Shaping a nanobody against a MarR family regulator

The target is a DNA-binding MarR family transcriptional regulator from Gammaproteobacteria.

Target sequence: MEKRLFFLLNMSQHRLYKHVDQRSEKDLGVTIKQLAALYLLAKNEGCQLKAMCDGLGLNNSAVTGLTQRLEKNALIRREACSIDRRASQLYLTEKGQSKIEAAAPLLQEMNEAIQGEFSDEEITIVTRFLNHLMERF

Starting nanobody: QVQLVESGGGLVQAGGSLRLSCGASGTIIEDFIMGWYRQASGKQRELVASIRVSGTPRYADSVKGRFTISRDNAKNTVYLQMNSLKPEDTAVYYCKAIDIDHLDAEEYWGQGTQVTVSS

Modelled complex:
Amino acid sequence: MEKRLFFLLNMSQHRLYKHVDQRSEKDLGVTIKQLAALYLLAKNEGCQLKAMCDGLGLNNSAVTGLTQRLEKNALIRREACSIDRRASQLYLTEKGQSKIEAAAPLLQEMNEAIQGEFSDEEITIVTRFLNHLMERF
Amino acid sequence: QVQLVESGGGLVQAGGSLRLSCGASGTIIEDFIMGWYRQASGKQRELVASIRVSGTPRYADSVKGRFTISRDNAKNTVYLQMNSLKPEDTAVYYCKAIDIDHLDAEEYWGQGTQVTVSS
């Protein structure tokens, strides 16, 4: 049984992410990164590209490509900023909102599957540990 | 614990109006997508209306122009104003909340409130 925490965290996240990404693309036609961008935008409509970069932890080039694909698929739209016409403000479309709503049960199912046969008490300990890591680093 | 409690259902004559309320406790719904669903006897639960964080609503075609969804974040409450009611609107109406934080989407459902529209 593997006991190295850094390895376990890295590899379990990778395997889970790959699985969820495959399900999301099959069932919803969007990647998990695209979903993350839609969720972030849903809370921050009217934001500029920089806010997406900061919130997603991605560089400008990665976010530019991601948002261009979302726009091509009609999941988001852009409006020129009234104050600075060189900047764009990002908004959800009705199609983008419907993707977010359709994704919710998938993500909930995946979160429940993570717990599997573990008890609520066991999961409480795990969540406390993971939250500690998020605060410490 | 997040809890959603619907109220305002009842019996109304065709052409009448009802206002449903969904009060939330255990969380602040300001950052949630809120919605109303309904389930007629023997049928699948279907979307009636939803309202996203920005306040932009979305409606099922069958209720457009007759129903209005709104939210009052100060009261932690979502409303469904139902006008020009038809017998076809008879159903149990459920409030739904979607927490959209960090791909950790969680759905919450109320217990439902009965709406009966008599002809």

Residues are numbered sequentially along each chain, without an antibody scheme. All structures and outcomes here are model predictions, and none has been checked by experiment.

The starting binder, our first lead, sits on a mostly helical surface. In CDR1, its Asp31 and Ile33 touch the target's Lys43 and Ile100, respectively. CDR2 makes polar links to target Glu45, Gln97 and Glu101, while CDR3 stretches across target residues including Ala36, Tyr39, Ala104 and Gln108.

Round 1. Would a variant with D101R, L103I and E107R be preferred over the current lead for engaging the target?

Result: No, the lead is predicted to bind far better. In CDR3, Asp101 forms a salt bridge with target Lys43, Leu103 nestles against target Ile32, Leu35 and Ala36, and Glu107 rests on target Ala104 and Pro105. The variant has no reliable pose. Arginine facing Lys43 may be repelled, but the three changes cannot be separated.

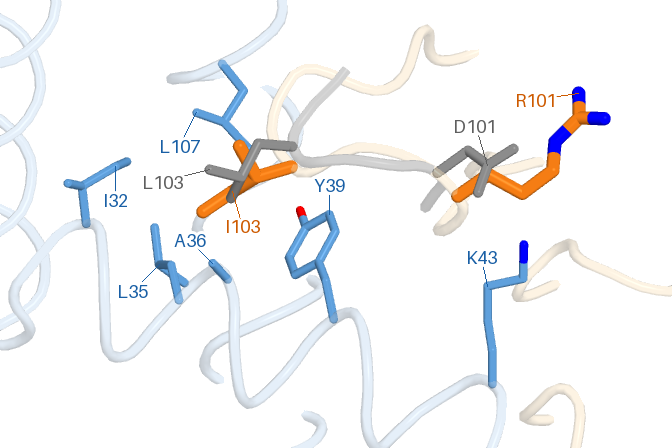
L103I and D101R, laid onto the earlier pose near target Leu35 and Lys43, with old side chains gray, new ones orange and target residues blue. These views use one predicted model apiece and draw its polar contacts as dashes; the description keeps to bonds found in a majority of the models.

Round 2. Does S50K leave the binder binding better or worse than the current lead?

Result: Worse, by prediction. The small Ser50 in CDR2 hydrogen-bonds to target Gln97 and Glu101, and with lysine the binder cannot be placed with confidence. A nearby glutamate might seem to invite a positive charge, but lysine is probably too long here.

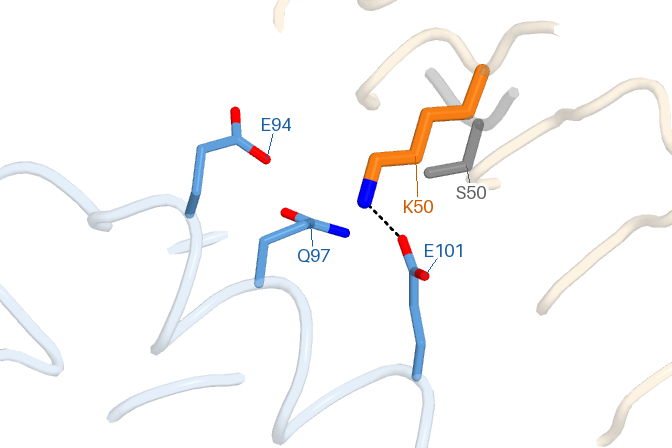
S50K with target Glu94, Gln97 and Glu101.

Round 3. How does a variant with S54K, I98Y and A105L fare against the current lead?

Result: It is predicted to fare worse. In the lead, Ser54 hydrogen-bonds to target Glu45, Ile98 lies against target Glu101 and Ala104, and Ala105 fits among target Tyr39, Ala104 and Leu107. All three replacements are larger, so crowding is plausible, though no dependable pose shows where.

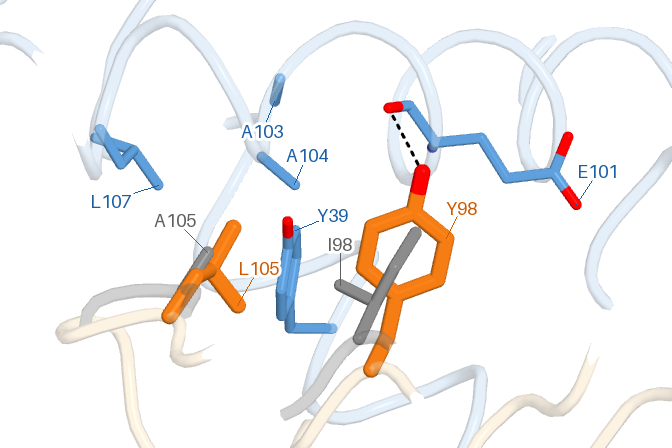
A105L and I98Y with target Tyr39, Glu101, Ala104 and Leu107.

Round 4. True or false: S50A, D101N and E107F together would cost the binder some binding.

Result: False; predicted binding is about equal, and the lead stays. Ala50 gives up serine's hydrogen bonds, and Asn101 turns the salt bridge with target Lys43 into a hydrogen bond. Phe107 lies along target Ala104, Pro105 and Gln108, without the earlier backbone hydrogen bond to Gln108. Aromatic contact may offset the polar losses, or none may matter much.

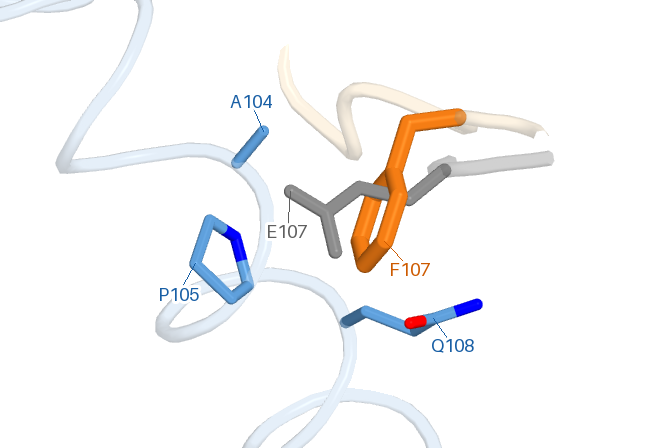
E107F with target Ala104, Pro105 and Gln108.

Round 5. Would a variant with I100L, D104Y and A105V be preferred over the current lead?

Result: No, the model favors the lead. The binder's Ile100 sits against target Tyr39, Ala42 and Lys43, and its Asp104 hydrogen-bonds to target Asn111. The variant's placement is uncertain, leaving the cause open, although it again enlarges the binder's Ala105.

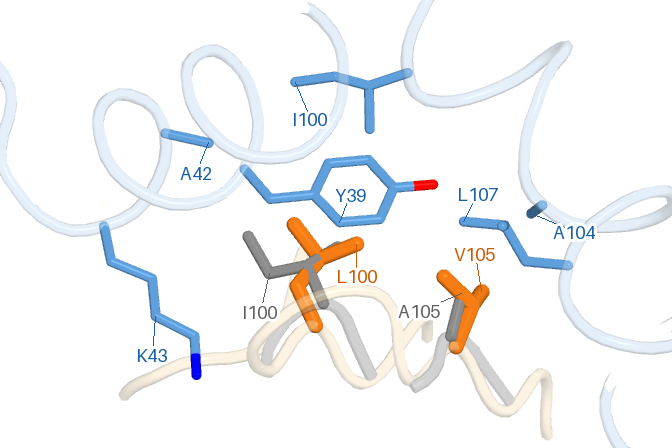
A105V and I100L with target Tyr39, Ala42, Lys43, Ala104 and Leu107.

Round 6. Do R52S, S54H and A105F leave binding better or worse than in the current lead?

Result: Worse, in the model. The binder's Arg52 forms a salt bridge with target Glu45 and hydrogen-bonds to target Gln97 and the Leu92 backbone, a network serine is too short to reproduce. Histidine and phenylalanine also put rings where small side chains meet the target. No trustworthy pose emerges to distinguish these possible causes.

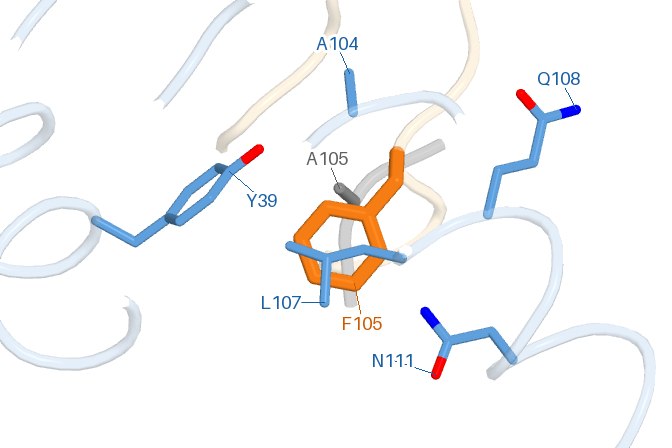
A105F with target Tyr39, Ala104, Leu107 and Gln108.

Round 7. How does a variant with I100V, D104V and E107Y fare against the current lead?

Result: It is predicted to fare better and becomes the lead. Val100 keeps contact with target Tyr39 and Ala42, while Val104 loses the hydrogen bond to target Asn111 and only grazes the surface. Tyr107 covers target Ala104, Pro105 and Gln108 and hydrogen-bonds to Gln108. A ring with a polar tip seems suited to this partly polar helix face, but the credit belongs to the set.

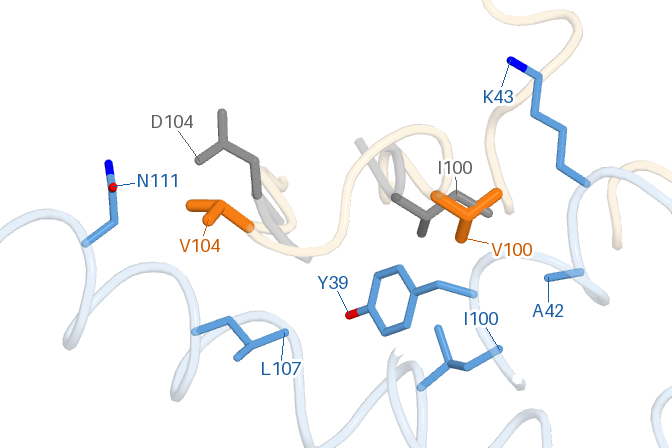
I100V and D104V with target Tyr39, Ala42, Leu107 and Asn111.

Round 8. True or false: D31P and V53L would cost the binder some binding.

Result: True, predicted binding drops. In this lead, Asp31 contacts target Lys43 and forms a salt bridge with it, whereas Pro31 makes no lasting contact. Leu53, like valine, merely brushes target Ala42 and Lys43. The lost charge pair, or proline's constraint on CDR1, is the likelier cause.

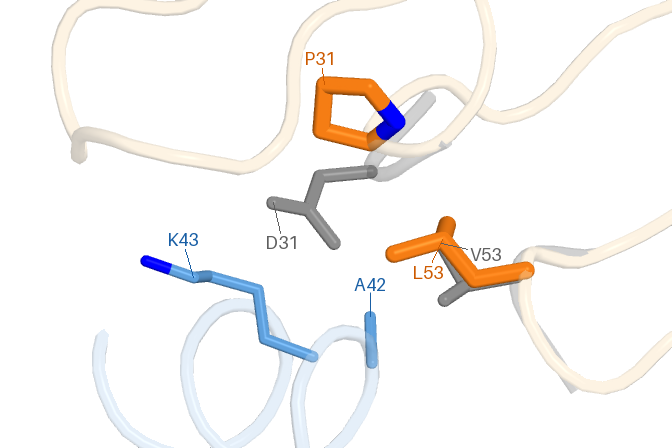
V53L and D31P with target Ala42 and Lys43.

Round 9. Would a variant with I33L and I98L be preferred over the current lead?

Result: Yes, it is predicted to bind far better and takes over as lead. The binder's Ile33 only skims the target here, but Leu33 settles against target Gln97 and Glu101. Leu98 extends its predecessor's contact with target Glu101 to Ile100 and Ala104. Leucine matches isoleucine in size but branches farther from the backbone, so the pair probably fits this helix more closely.

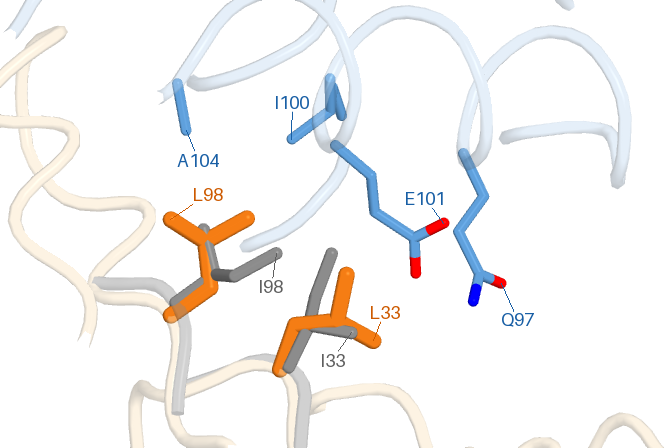
I98L and I33L with target Gln97, Ile100, Glu101 and Ala104.

Round 10. Do E30K, P57A and H102Y leave binding better or worse than in the current lead?

Result: Better, by prediction, and all three are kept. None of the old residues holds a steady contact, nor do Lys30 and Ala57. Tyr102 reaches target Ala36, although the binder's Leu103 loses contact with target Tyr39. The new aromatic contact is the most visible explanation, but indirect help from the other changes is possible.

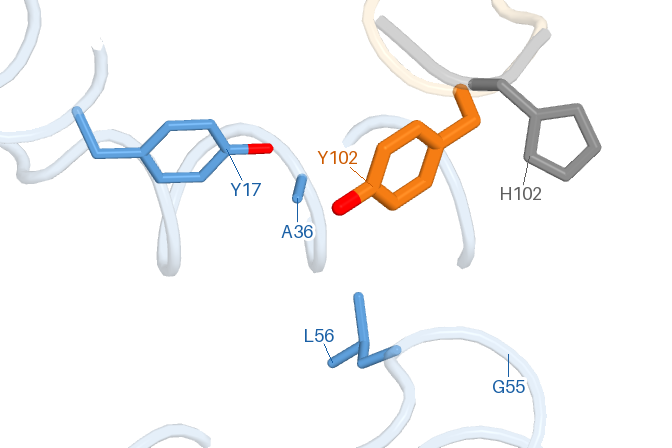
H102Y with target Tyr17, Ala36, Gly55 and Leu56.

Round 11. How does a variant with L33I, R52N and V53T fare against the current lead?

Result: It is predicted to fare far worse. Ile33 slips back to glancing contact with target Gln97 and Glu101. Asn52 manages a hydrogen bond to target Glu45 but loses arginine's salt bridge and its hold on target Leu92 and Gln97. Thr53 gives up valine's contact with target Lys43. The shortened reach at binder position 52 probably matters, though it is not tested alone.

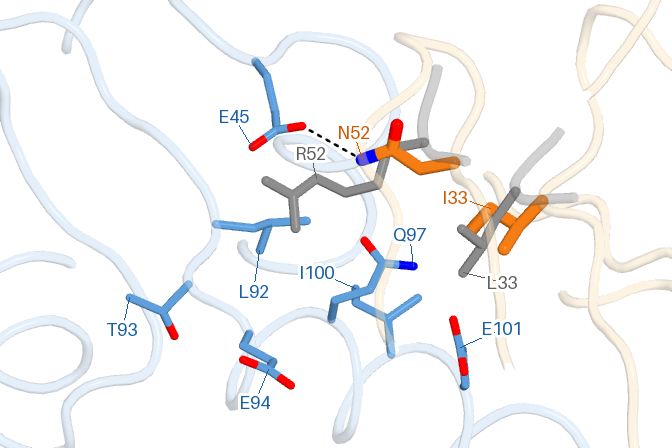
R52N and L33I with target Glu45, Leu92, Gln97 and Glu101.

Round 12. True or false: D31Y, T56N and V100Y would cost the binder some binding.

Result: True, and the predicted loss is large. Tyr31 hardly reaches target Lys43, which Asp31 contacts, and binder position 56 stays out of steady contact. Tyr100 keeps valine's contacts, adding target Ile100 and a backbone hydrogen bond to Lys43. Meanwhile, the binder's Val53 and Leu98 lose contacts, and the salt bridge with Lys43 moves from its Asp101 to Asp99. The bulky ring may gain contacts by displacing its neighbors.

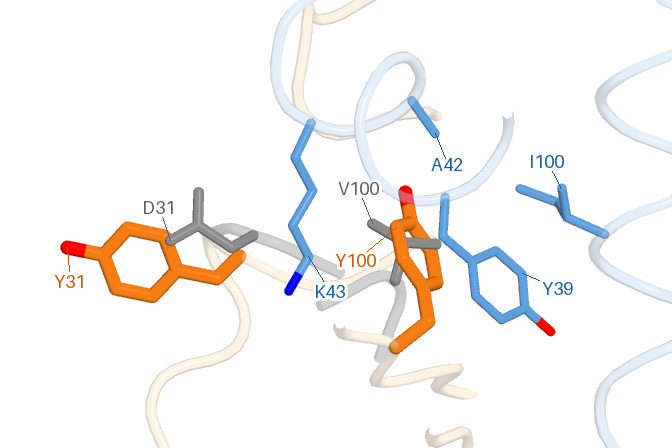
V100Y and D31Y with target Tyr39, Ala42, Lys43 and Ile100.

Round 13. Would a variant with D31K, L33N and A105W be preferred over the current lead?

Result: No, the lead is expected to bind far better. Lys31 brings like charge toward target Lys43, Asn33 replaces the leucine resting on target Gln97 and Glu101, and Trp105 needs far more room than alanine beside target Tyr39. Any could hurt, and the model finds no convincing pose.

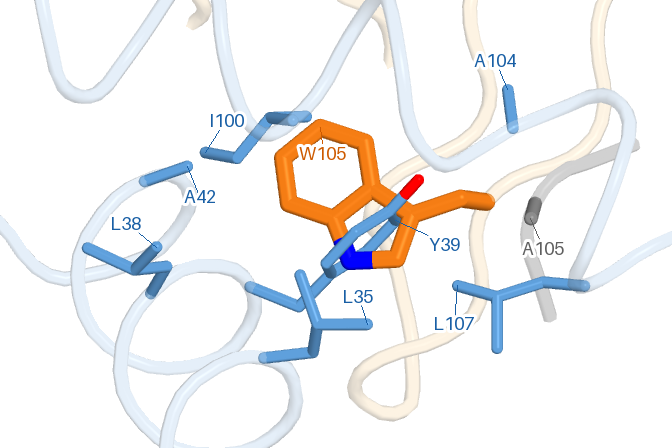
A105W, laid onto the earlier pose, with target Leu35, Tyr39, Ala104 and Leu107.

Round 14. Does I29E leave binding better or worse than in the current lead?

Result: Better, in the model, and this becomes the lead. Ile29 has no steady contact, and Glu29 only brushes target Lys43. Nearby, the binder's Lys30 gains a backbone hydrogen bond to Lys43 and its Phe32 meets target Ala42 and Leu92, while its Asp31, Val53 and Leu98 lose contacts. The benefit seems to come from CDR1 resettling, perhaps helped by charge attraction.

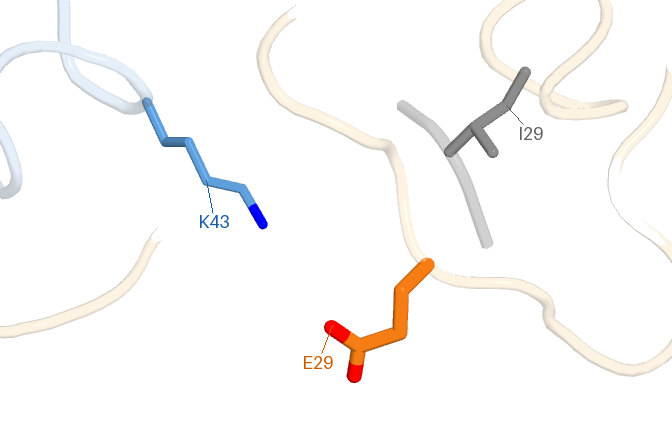
I29E with target Lys43, the old binder laid onto the new pose.

Round 15. How does a variant with V53L, T56V and D99F fare against the current lead?

Result: It is predicted to fare about equally, so the lead stays. Leu53 contacts target Lys43 more fully than valine, while binder position 56 still has no steady partner. Phe99 loses aspartate's salt bridge with Lys43, but the binder's Asp101 takes it over, which may cushion the loss.

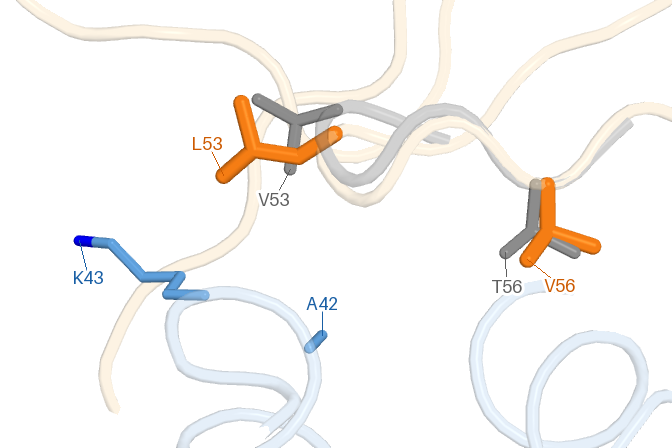
V53L and T56V with target Ala42 and Lys43.

The best design overall comes from round 14 and carries I29E, E30K, I33L, P57A, I98L, I100V, H102Y, D104V and E107Y. It is predicted to bind far better than the start, with a confidently modelled interface.

Final nanobody: QVQLVESGGGLVQAGGSLRLSCGASGTIEKDFLMGWYRQASGKQRELVASIRVSGTARYADSVKGRFTISRDNAKNTVYLQMNSLKPEDTAVYYCKALDVDYLVAEYYWGQGTQVTVSS

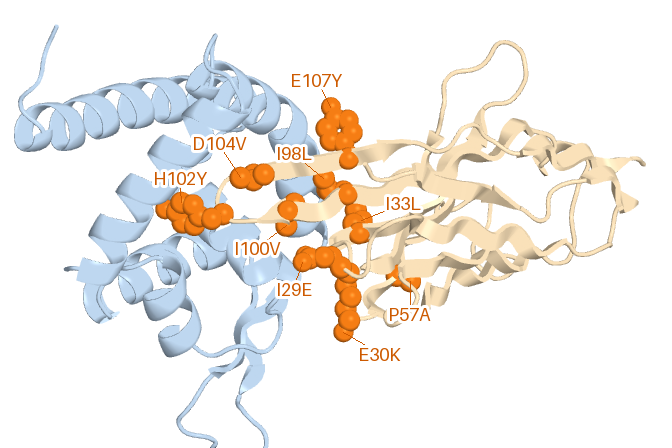
The whole final complex, with the target pale blue, the binder pale orange and side chains that differ from the start as orange spheres.

What does this target want from a binder? The predictions favor a long, positive side chain at binder position 52, where arginine links target Glu45, Leu92 and Gln97, with small residues at binder positions 50 and 54. Around target Lys43 they favor acidic partners, with Glu29 nearby and Asp99 or Asp101 supplying the salt bridge.

They also favor closely fitting hydrophobic side chains: the binder's Phe32 by target Ala42 and Leu92, its Leu33 and Leu98 along the helix bearing Glu101, its Val100 on Tyr39, and its Leu103 against Ile32, Leu35 and Ala36. Tyrosines appear to suit binder positions 102, by target Ala36 and Leu56, and 107, by target Ala104 and Gln108.

The predictions argue against lysine at binder position 50. Less directly, because these changes come in groups, they discourage shortening the binder's Arg52, replacing its Asp31, putting positive charge at its position 101 or a bulky ring at 100, and enlarging its Ala105, where every larger residue tried belongs to a variant predicted to bind worse.